Student: The target is a RiboL-PSP-HEPN domain-containing protein from Hyphomicrobiales, possibly just one domain of it.

Target sequence: MVDLNLTYVDELINVRHVLHGGARGAPKKVEDGSREGASINRSCVVMMSALLQAYVQDVFKICAIQALPTLNTDAVWAAYWKQMKGWGNPSADNIKTLFLKIGVSDVFDGLSWRNCPNTTVRSRLNQLNHVRNSIAHGATVLRVNDADYALTLVKIKTFRNYAEQFADRFEQHALGI

Starting minibinder: MKAKEIRKALEKLRKRILKVQKIIDKAIRETEDGDIKKALSKVNDALVNADDIALDVIEKLKELE

Predicted starting complex, target first:
């Protein structure tokens, strides 16, 4: 089973919590740790996106070998993977495109869980990646779907819980397609 | 109106948002038109943002209770 290790994300959430005495939301005004709280939240998003990318890539390898067992040697896998030329950030569309290459027409089809219907599974993944892209472009004010976006501690915890629930379910879902 | 009462009203709003998201999810599965599916997905993106805002306010109200 492929793991998504959120330990460092949880450590950053705890530091954010300690710095603001459990404060919730975006930094209000410059105080001790206020600038650091905003940087911590942004770092959590970048880290979760990178962890999800690595997780999905590992699941893809398992599914690819299941579909094409000849890929199950290091040399053949390396040659195959080099031809893929990377697959991008882990947006819903990029993940679908990745799995289409092994004949899976929509890897997300049927994937849902409590309080997270299928369309929301996709929306959350895309939202995380839109925020990550805005951060990576050096944006002072983040924007998602043509609106200003406040990256609060509550939203970081929401993304963290989503990432965990996604990783608990995606591998078995993808293998059963 | 007290913070606790407003918080409980927002929690009810979040439950109603989830019900609408489930309706949208079903409509997307049943609709054959790709343009309609895309529009419904964008509506769901807006509902996700609305739910996040409600949650932000709920957590601030807990501090006042």
């Amino acid at each position: 089973m492929v793991d998504l290790n959120l330990t460092y994300v949880d450590e950053l959430i705890n530091v954010r919590h300690v710095l603001h005495g459990g404060a919730r939301g975006a930094p209000k005004k410059v105080e001790d740790g206020s600038r650091e709280g905003a940087s911590i939240n942004r770092s959590c998003v970048v880290m979760m996106s990178a962890l999800l990318q690595a997780y999905v890539q590992d699941v893809f390898k398992i599914c690819a070998i299941q579909a094409l067992p000849t890929l199950n040697t290091d040399a053949v896998w390396a040659a195959y993977w080099k031809q893929m030329k990377g697959w991008g950030n882990p947006s819903a569309d990029n993940i679908k495109t990745l799995f289409l290459k092994i004949g899976v027409s929509d890897v997300f089809d049927g994937l849902s869980w409590r309080n997270c219907p299928n369309t929301t599974v996709r929306s959350r993944l895309n939202q995380l990646n839109h925020v990550r892209n805005s951060i990576a472009h050096g944006a002072t004010v983040l924007r998602v779907n043509d609106a200003d976006y406040a990256l609060t501690l509550v939203k970081i915890k929401t993304f963290r819980n989503y990432a965990e629930q996604f990783a608990d379910r995606f591998e078995q879902h993808a293998l059963g397609i | 109106m007290k913070a606790k009462e407003i918080r409980k009203a927002l929690e009810k709003l979040r439950k109603r948002i989830l019900k609408v998201q489930k309706i949208i999810d079903k409509a997307i599965r049943e609709t054959e038109d790709g343009d309609i599916k895309k529009a419904l997905s964008k509506v769901n993106d807006a509902l996700v943002n609305a739910d996040d805002i409600a949650l932000d306010v709920i957590e601030k109200l807990k501090e006042l209770e």

All structures and binding outcomes here are computed predictions, not measurements.

Does K2S+I28V weaken or strengthen predicted binding?

Tutor: It strengthens it. On the binder's first helix, Ile28 only grazes the target's Thr119, whereas the smaller Val28 rests against it, perhaps fitting more comfortably. Binder position 2, in a loop, makes no lasting contact as lysine or serine. Valine is the likelier contributor, though the changes come together. Both enter the working design.

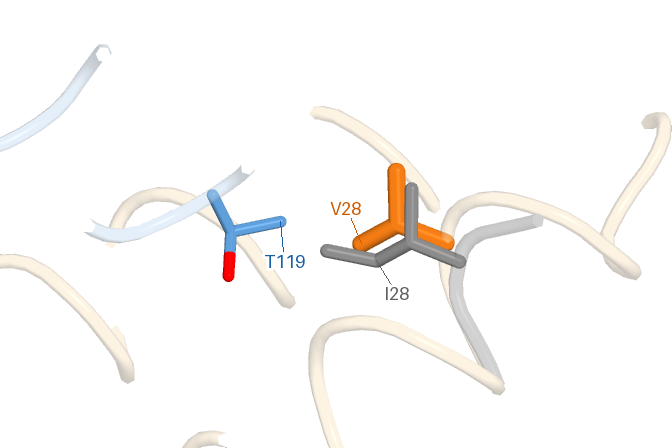
I28V beside the target's Thr119, with the old side chain gray, the new one orange and target residues blue. Dashes in these pictures mark polar contacts in a single prediction; the text follows the consensus of the predictions, so the two can differ.

Student: Tighter or looser after N44I+D56Q?

Tutor: Far looser in the prediction, with no reliable placement of the binder. On its second helix, Asn44 hydrogen-bonds to the target's Thr119 backbone, Thr120 and Ser123, while Asp56 hydrogen-bonds to the target's Thr152 and forms a salt bridge with Lys155. Isoleucine has no polar side-chain group and glutamine no charge, so either could be responsible. Neither is kept.

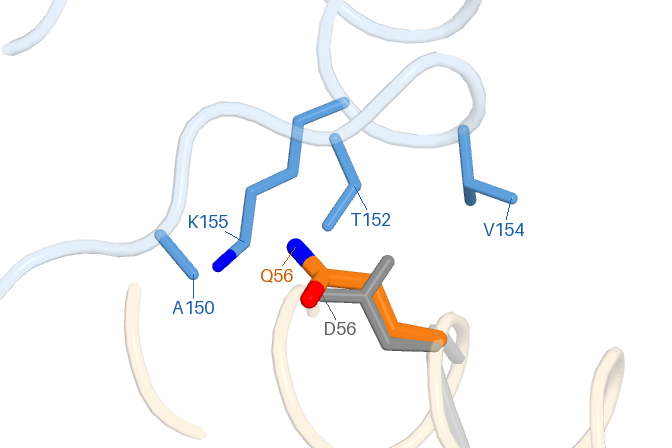
D56Q overlaid on the working design's pose, near the target's Ala150, Thr152, Val154 and Lys155.

Student: How does L18K+E63K bind compared with the working design?

Tutor: Much more weakly, by prediction, and again its position is uncertain. The binder's Leu18, on the first helix, lies against the target's Asn115, while Glu63, late in the second, has no stable contact. Losing leucine's packing may matter, as may adding positive charge toward a surface bearing arginines and lysine. The pair is dropped.

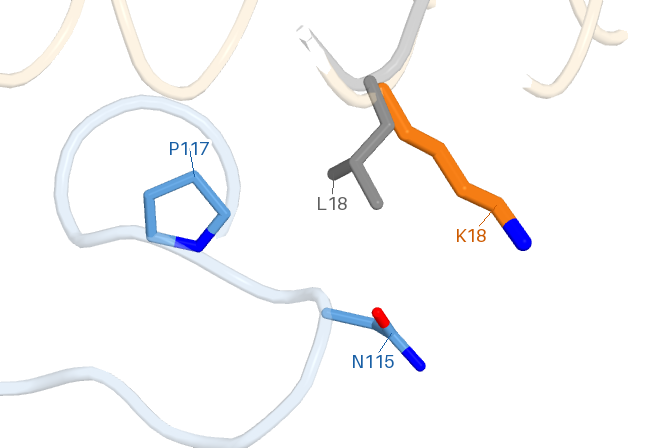
L18K near the target's Asn115 and Pro117.

Student: Would L18I+D25S lose grip on the target?

Tutor: Yes, its predicted grip loosens greatly. Binder Ile18 still touches the target's Asn115. But Asp25, also on the first helix, nestles against the target's Pro117, Asn118 and Thr119 and hydrogen-bonds to the backbones of the latter two; Ser25 keeps only the Thr119 packing. Aspartate suits backbone NH groups at the start of a helix, so its loss is the likelier cause. New contacts elsewhere don't compensate, and the working design stands.

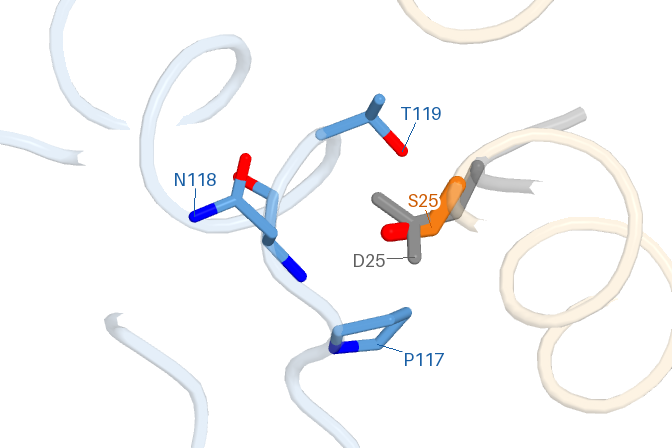
D25S beside the target's Pro117, Asn118 and Thr119.

Student: Does A3P+N44A strengthen or weaken binding?

Tutor: It weakens predicted binding. Binder Ala44 merely brushes the target's Thr119 and Ser123, giving up all of asparagine's hydrogen bonds, although neighboring Asp45 gains a backbone hydrogen bond with that serine. Binder position 3 has no persistent contact either way, but proline could affect the start of the first helix, so the cause isn't isolated. Both are discarded.

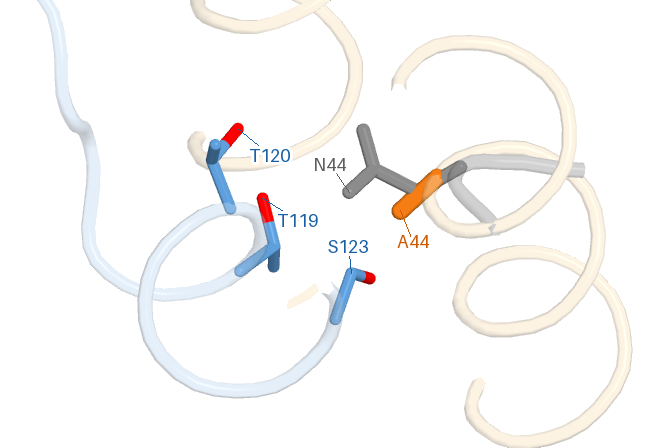
N44A near the target's Thr119, Thr120 and Ser123.

Student: Is S41F+N49L tighter or looser?

Tutor: Tighter, the prediction says. Both sit on the binder's second helix. Ser41 hardly reaches the target's Ser123, whereas Phe41 lies against its Thr119 and Arg122. Asn49 skims the target's Gln127 and Tyr149, whereas Leu49 settles against that tyrosine. Nonpolar side chains apparently turn glancing contacts into useful packing. Both join the working design.

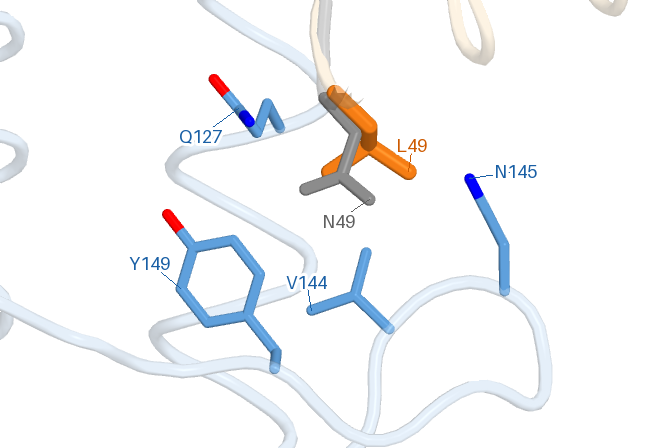
N49L among the target's Gln127, Val144, Asn145 and Tyr149.

Student: How does L55N compare with the working design?

Tutor: It is predicted to bind more tightly. Leucine and asparagine at this second-helix position both touch the target's Val154, so the local contact doesn't explain it. Elsewhere, binder Asp45 gains a backbone hydrogen bond with the target's Asn145, and binder Leu49 reaches the target's Val144, suggesting the helix seats a little differently. Asn55 is carried forward.

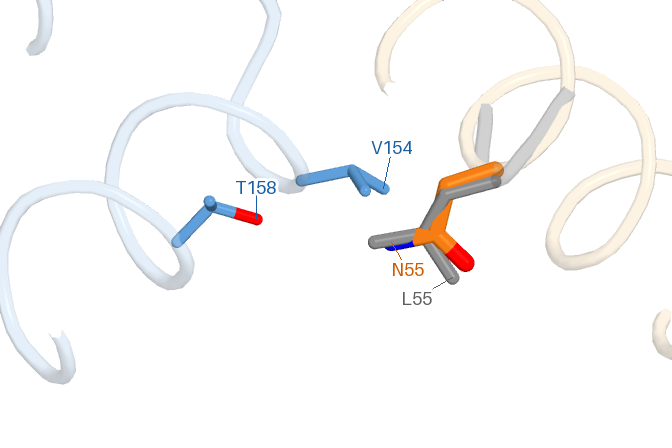
L55N near the target's Val154 and Thr158.

Student: Would F41Q loosen the grip?

Tutor: Yes, the modelled grip loosens sharply. Binder Gln41 still touches the target's Thr119 and Arg122, and even adds hydrogen bonds to the Thr119 backbone and Ser123. Binder Asn44 also gains contact with that threonine, but Asp25 loses its packing there and Asp45 its bond with the target's Asn145. Extra hydrogen bonds apparently cannot replace a broad aromatic face, perhaps because polar groups must shed water to form them. Phe41 stays.

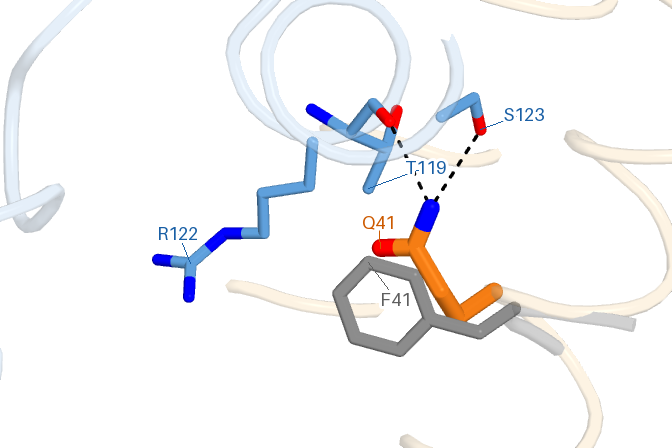
F41Q beside the target's Thr119, Arg122 and Ser123.

Student: Does V28T+E59R weaken or strengthen binding?

Tutor: It weakens predicted binding greatly. Binder Thr28 still meets the target's Thr119, and Arg59, on the second helix, meets the target's Val154 as glutamate does. Binder Asn44 gains contact with Thr119, while Asp45 loses its bond with the target's Asn145. These shifts hardly explain so large a drop. Reversing a charge near the target's Lys155 may hurt, as may replacing a valine methyl with a hydroxyl. Neither is adopted.

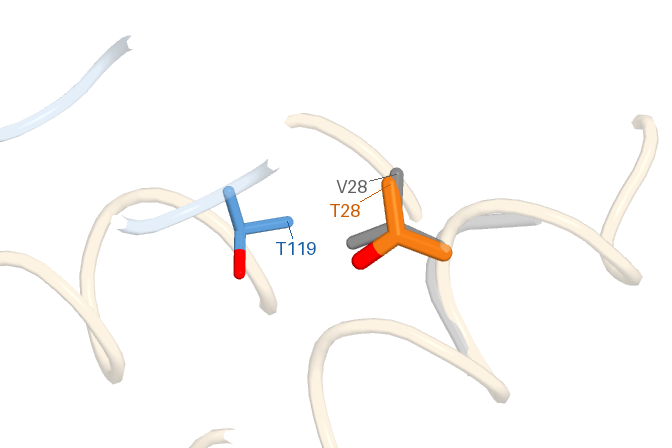
V28T beside the target's Thr119.

Student: Tighter or looser with F41V?

Tutor: Looser, as computed. Binder Val41 scarcely reaches the target's Thr119 and loses Arg122. Binder Asp25 and Asn44 gain contacts with that threonine, but Val28 slips off it and Leu49 leaves the target's Val144. Taken with the glutamine result, this suggests position 41 needs both size and a nonpolar surface. Phenylalanine remains.

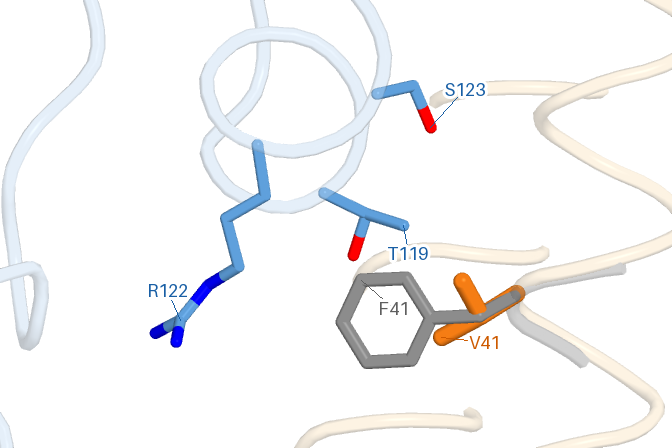
F41V near the target's Thr119, Arg122 and Ser123.

Student: How does L18F+N44G bind relative to the working design?

Tutor: More weakly, in the model. Binder Phe18 touches the target's Asn115 as leucine does, with no new partner. Gly44 gives up asparagine's hydrogen bonds to the target's Thr120 and Ser123, and glycine tends to destabilize helices. Binder Asp45 and Leu49 also lose the target's Asn145 and Val144, respectively. Position 44 is the stronger suspect, though it never changes alone. Both are set aside.

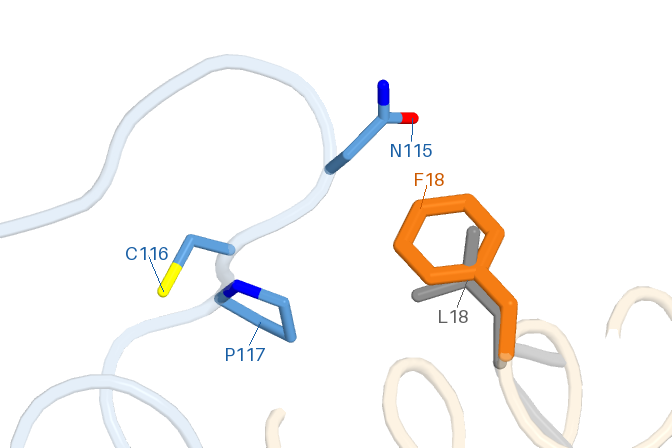
L18F beside the target's Asn115, Cys116 and Pro117.

Student: Would D45E+N55K lose grip?

Tutor: Yes, a great deal, according to the prediction. Binder Asp45 bonds with the target's Ser123 and Asn145; the longer Glu45 only packs against that serine and bonds to the target's Asn126 instead. Binder Lys55 keeps the target's Val154 and adds a hydrogen bond to Thr158, but brings positive charge near its Arg124 and Lys155. Binder Leu49 also loses the target's Val144. Either length or charge could be costly, and neither change is retained.

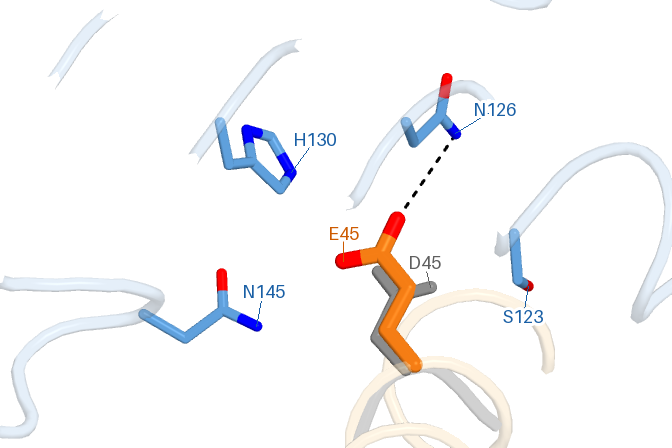
D45E among the target's Ser123, Asn126, His130 and Asn145.

Student: Does L49F strengthen or weaken binding?

Tutor: Neither; predicted binding is about steady. Binder Phe49 keeps leucine's contacts with the target's Val144, Asn145 and Tyr149 and adds Ala147, while binder Asp45 loses its bond with Asn145. The gain and loss may cancel. This patch seems to accept either nonpolar side chain, and the working design keeps leucine.

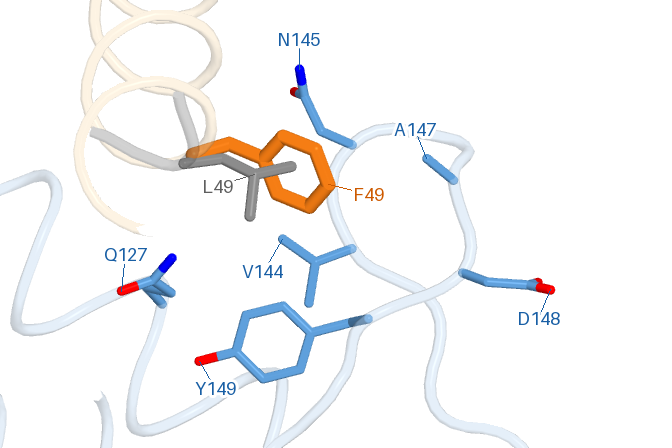
L49F among the target's Gln127, Val144, Asn145, Ala147, Asp148 and Tyr149.

Student: Is L18I+N55R tighter or looser?

Tutor: Looser, by prediction. Binder Ile18 preserves the contact with the target's Asn115. Binder Arg55, however, leaves the target's Val154 and sits close to its Arg124, positive beside positive, and binder Leu49 loses the target's Val144. Repulsion would fit the lysine variant too, though both carry a second change. The working design is unchanged.

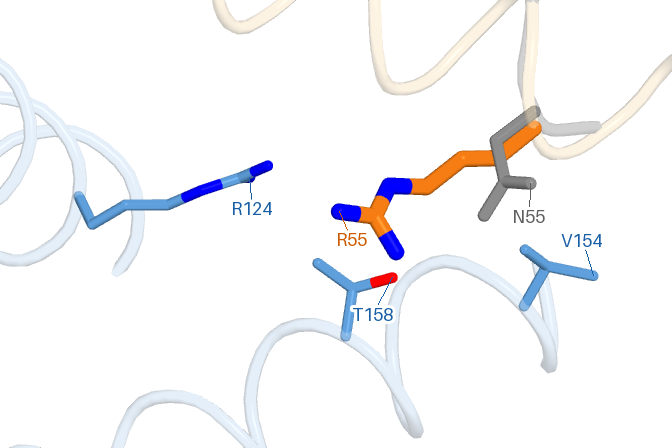
N55R near the target's Arg124, Val154 and Thr158.

Student: How does D52E compare with the working design?

Tutor: It is predicted to bind far more weakly. On the binder's second helix, Asp52 forms a salt bridge with the target's Arg124, hydrogen-bonds to Gln127 and rests against Lys155. Glu52 keeps all that and adds a hydrogen bond to the target's Tyr149. Binder Asp51 also gains a salt bridge with Arg124, while Asn55 loses the target's Val154. The contacts don't account for the size of the drop; the longer side chain may strain the fit. Aspartate stays.

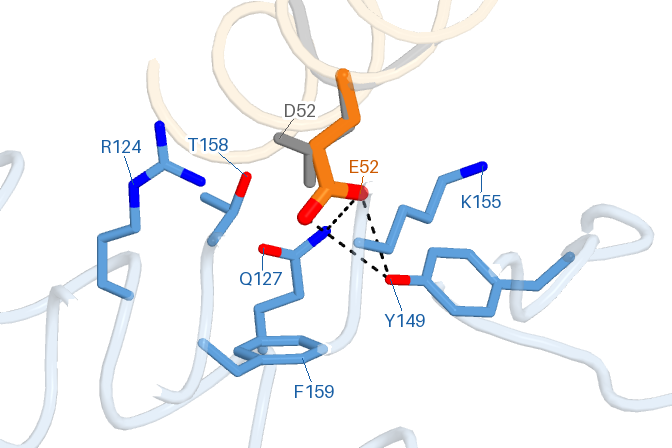
D52E among the target's Arg124, Gln127, Tyr149, Lys155, Thr158 and Phe159.

Student: Which design comes out best overall?

Tutor: The one carrying K2S+I28V+S41F+N49L+L55N. It is predicted to bind far better than the starting design, with a confidently modelled interface.

Final sequence: MSAKEIRKALEKLRKRILKVQKIIDKAVRETEDGDIKKALFKVNDALVLADDIANDVIEKLKELE

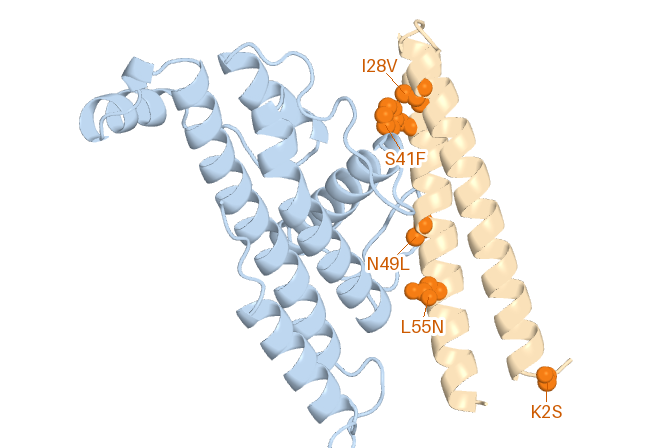
The whole final complex, with the target pale blue, the binder pale orange and side chains that differ from the start as orange spheres.

Student: What does this target want from a binder?

Tutor: The predictions favor short polar side chains with nonpolar packing around them. On the binder's first helix, that means Asp25 against the target's backbone at Asn118 and Thr119, with Val28 on Thr119 and Leu18 on Asn115. On the second, Asn44 and Asp45 hydrogen-bond around the target's Ser123, Val48 and Asp52 meet its Arg124, and Asp56 pairs with its Lys155. Binder position 41 favors a large aromatic over the target's Thr119 and Arg122, position 49 leucine or phenylalanine against its Tyr149, and position 55 a small neutral asparagine beside its Val154, which binder Glu59 also touches.

They disfavor lengthening Asp52 or replacing Phe41 with valine or glutamine. Less certainly, since these changes come in pairs, they argue against stripping the polar groups at binder positions 25, 44 and 56, lengthening Asp45, or adding positive charge at 18, 55 or 59. Extra hydrogen bonds alone do not ensure tighter predicted binding.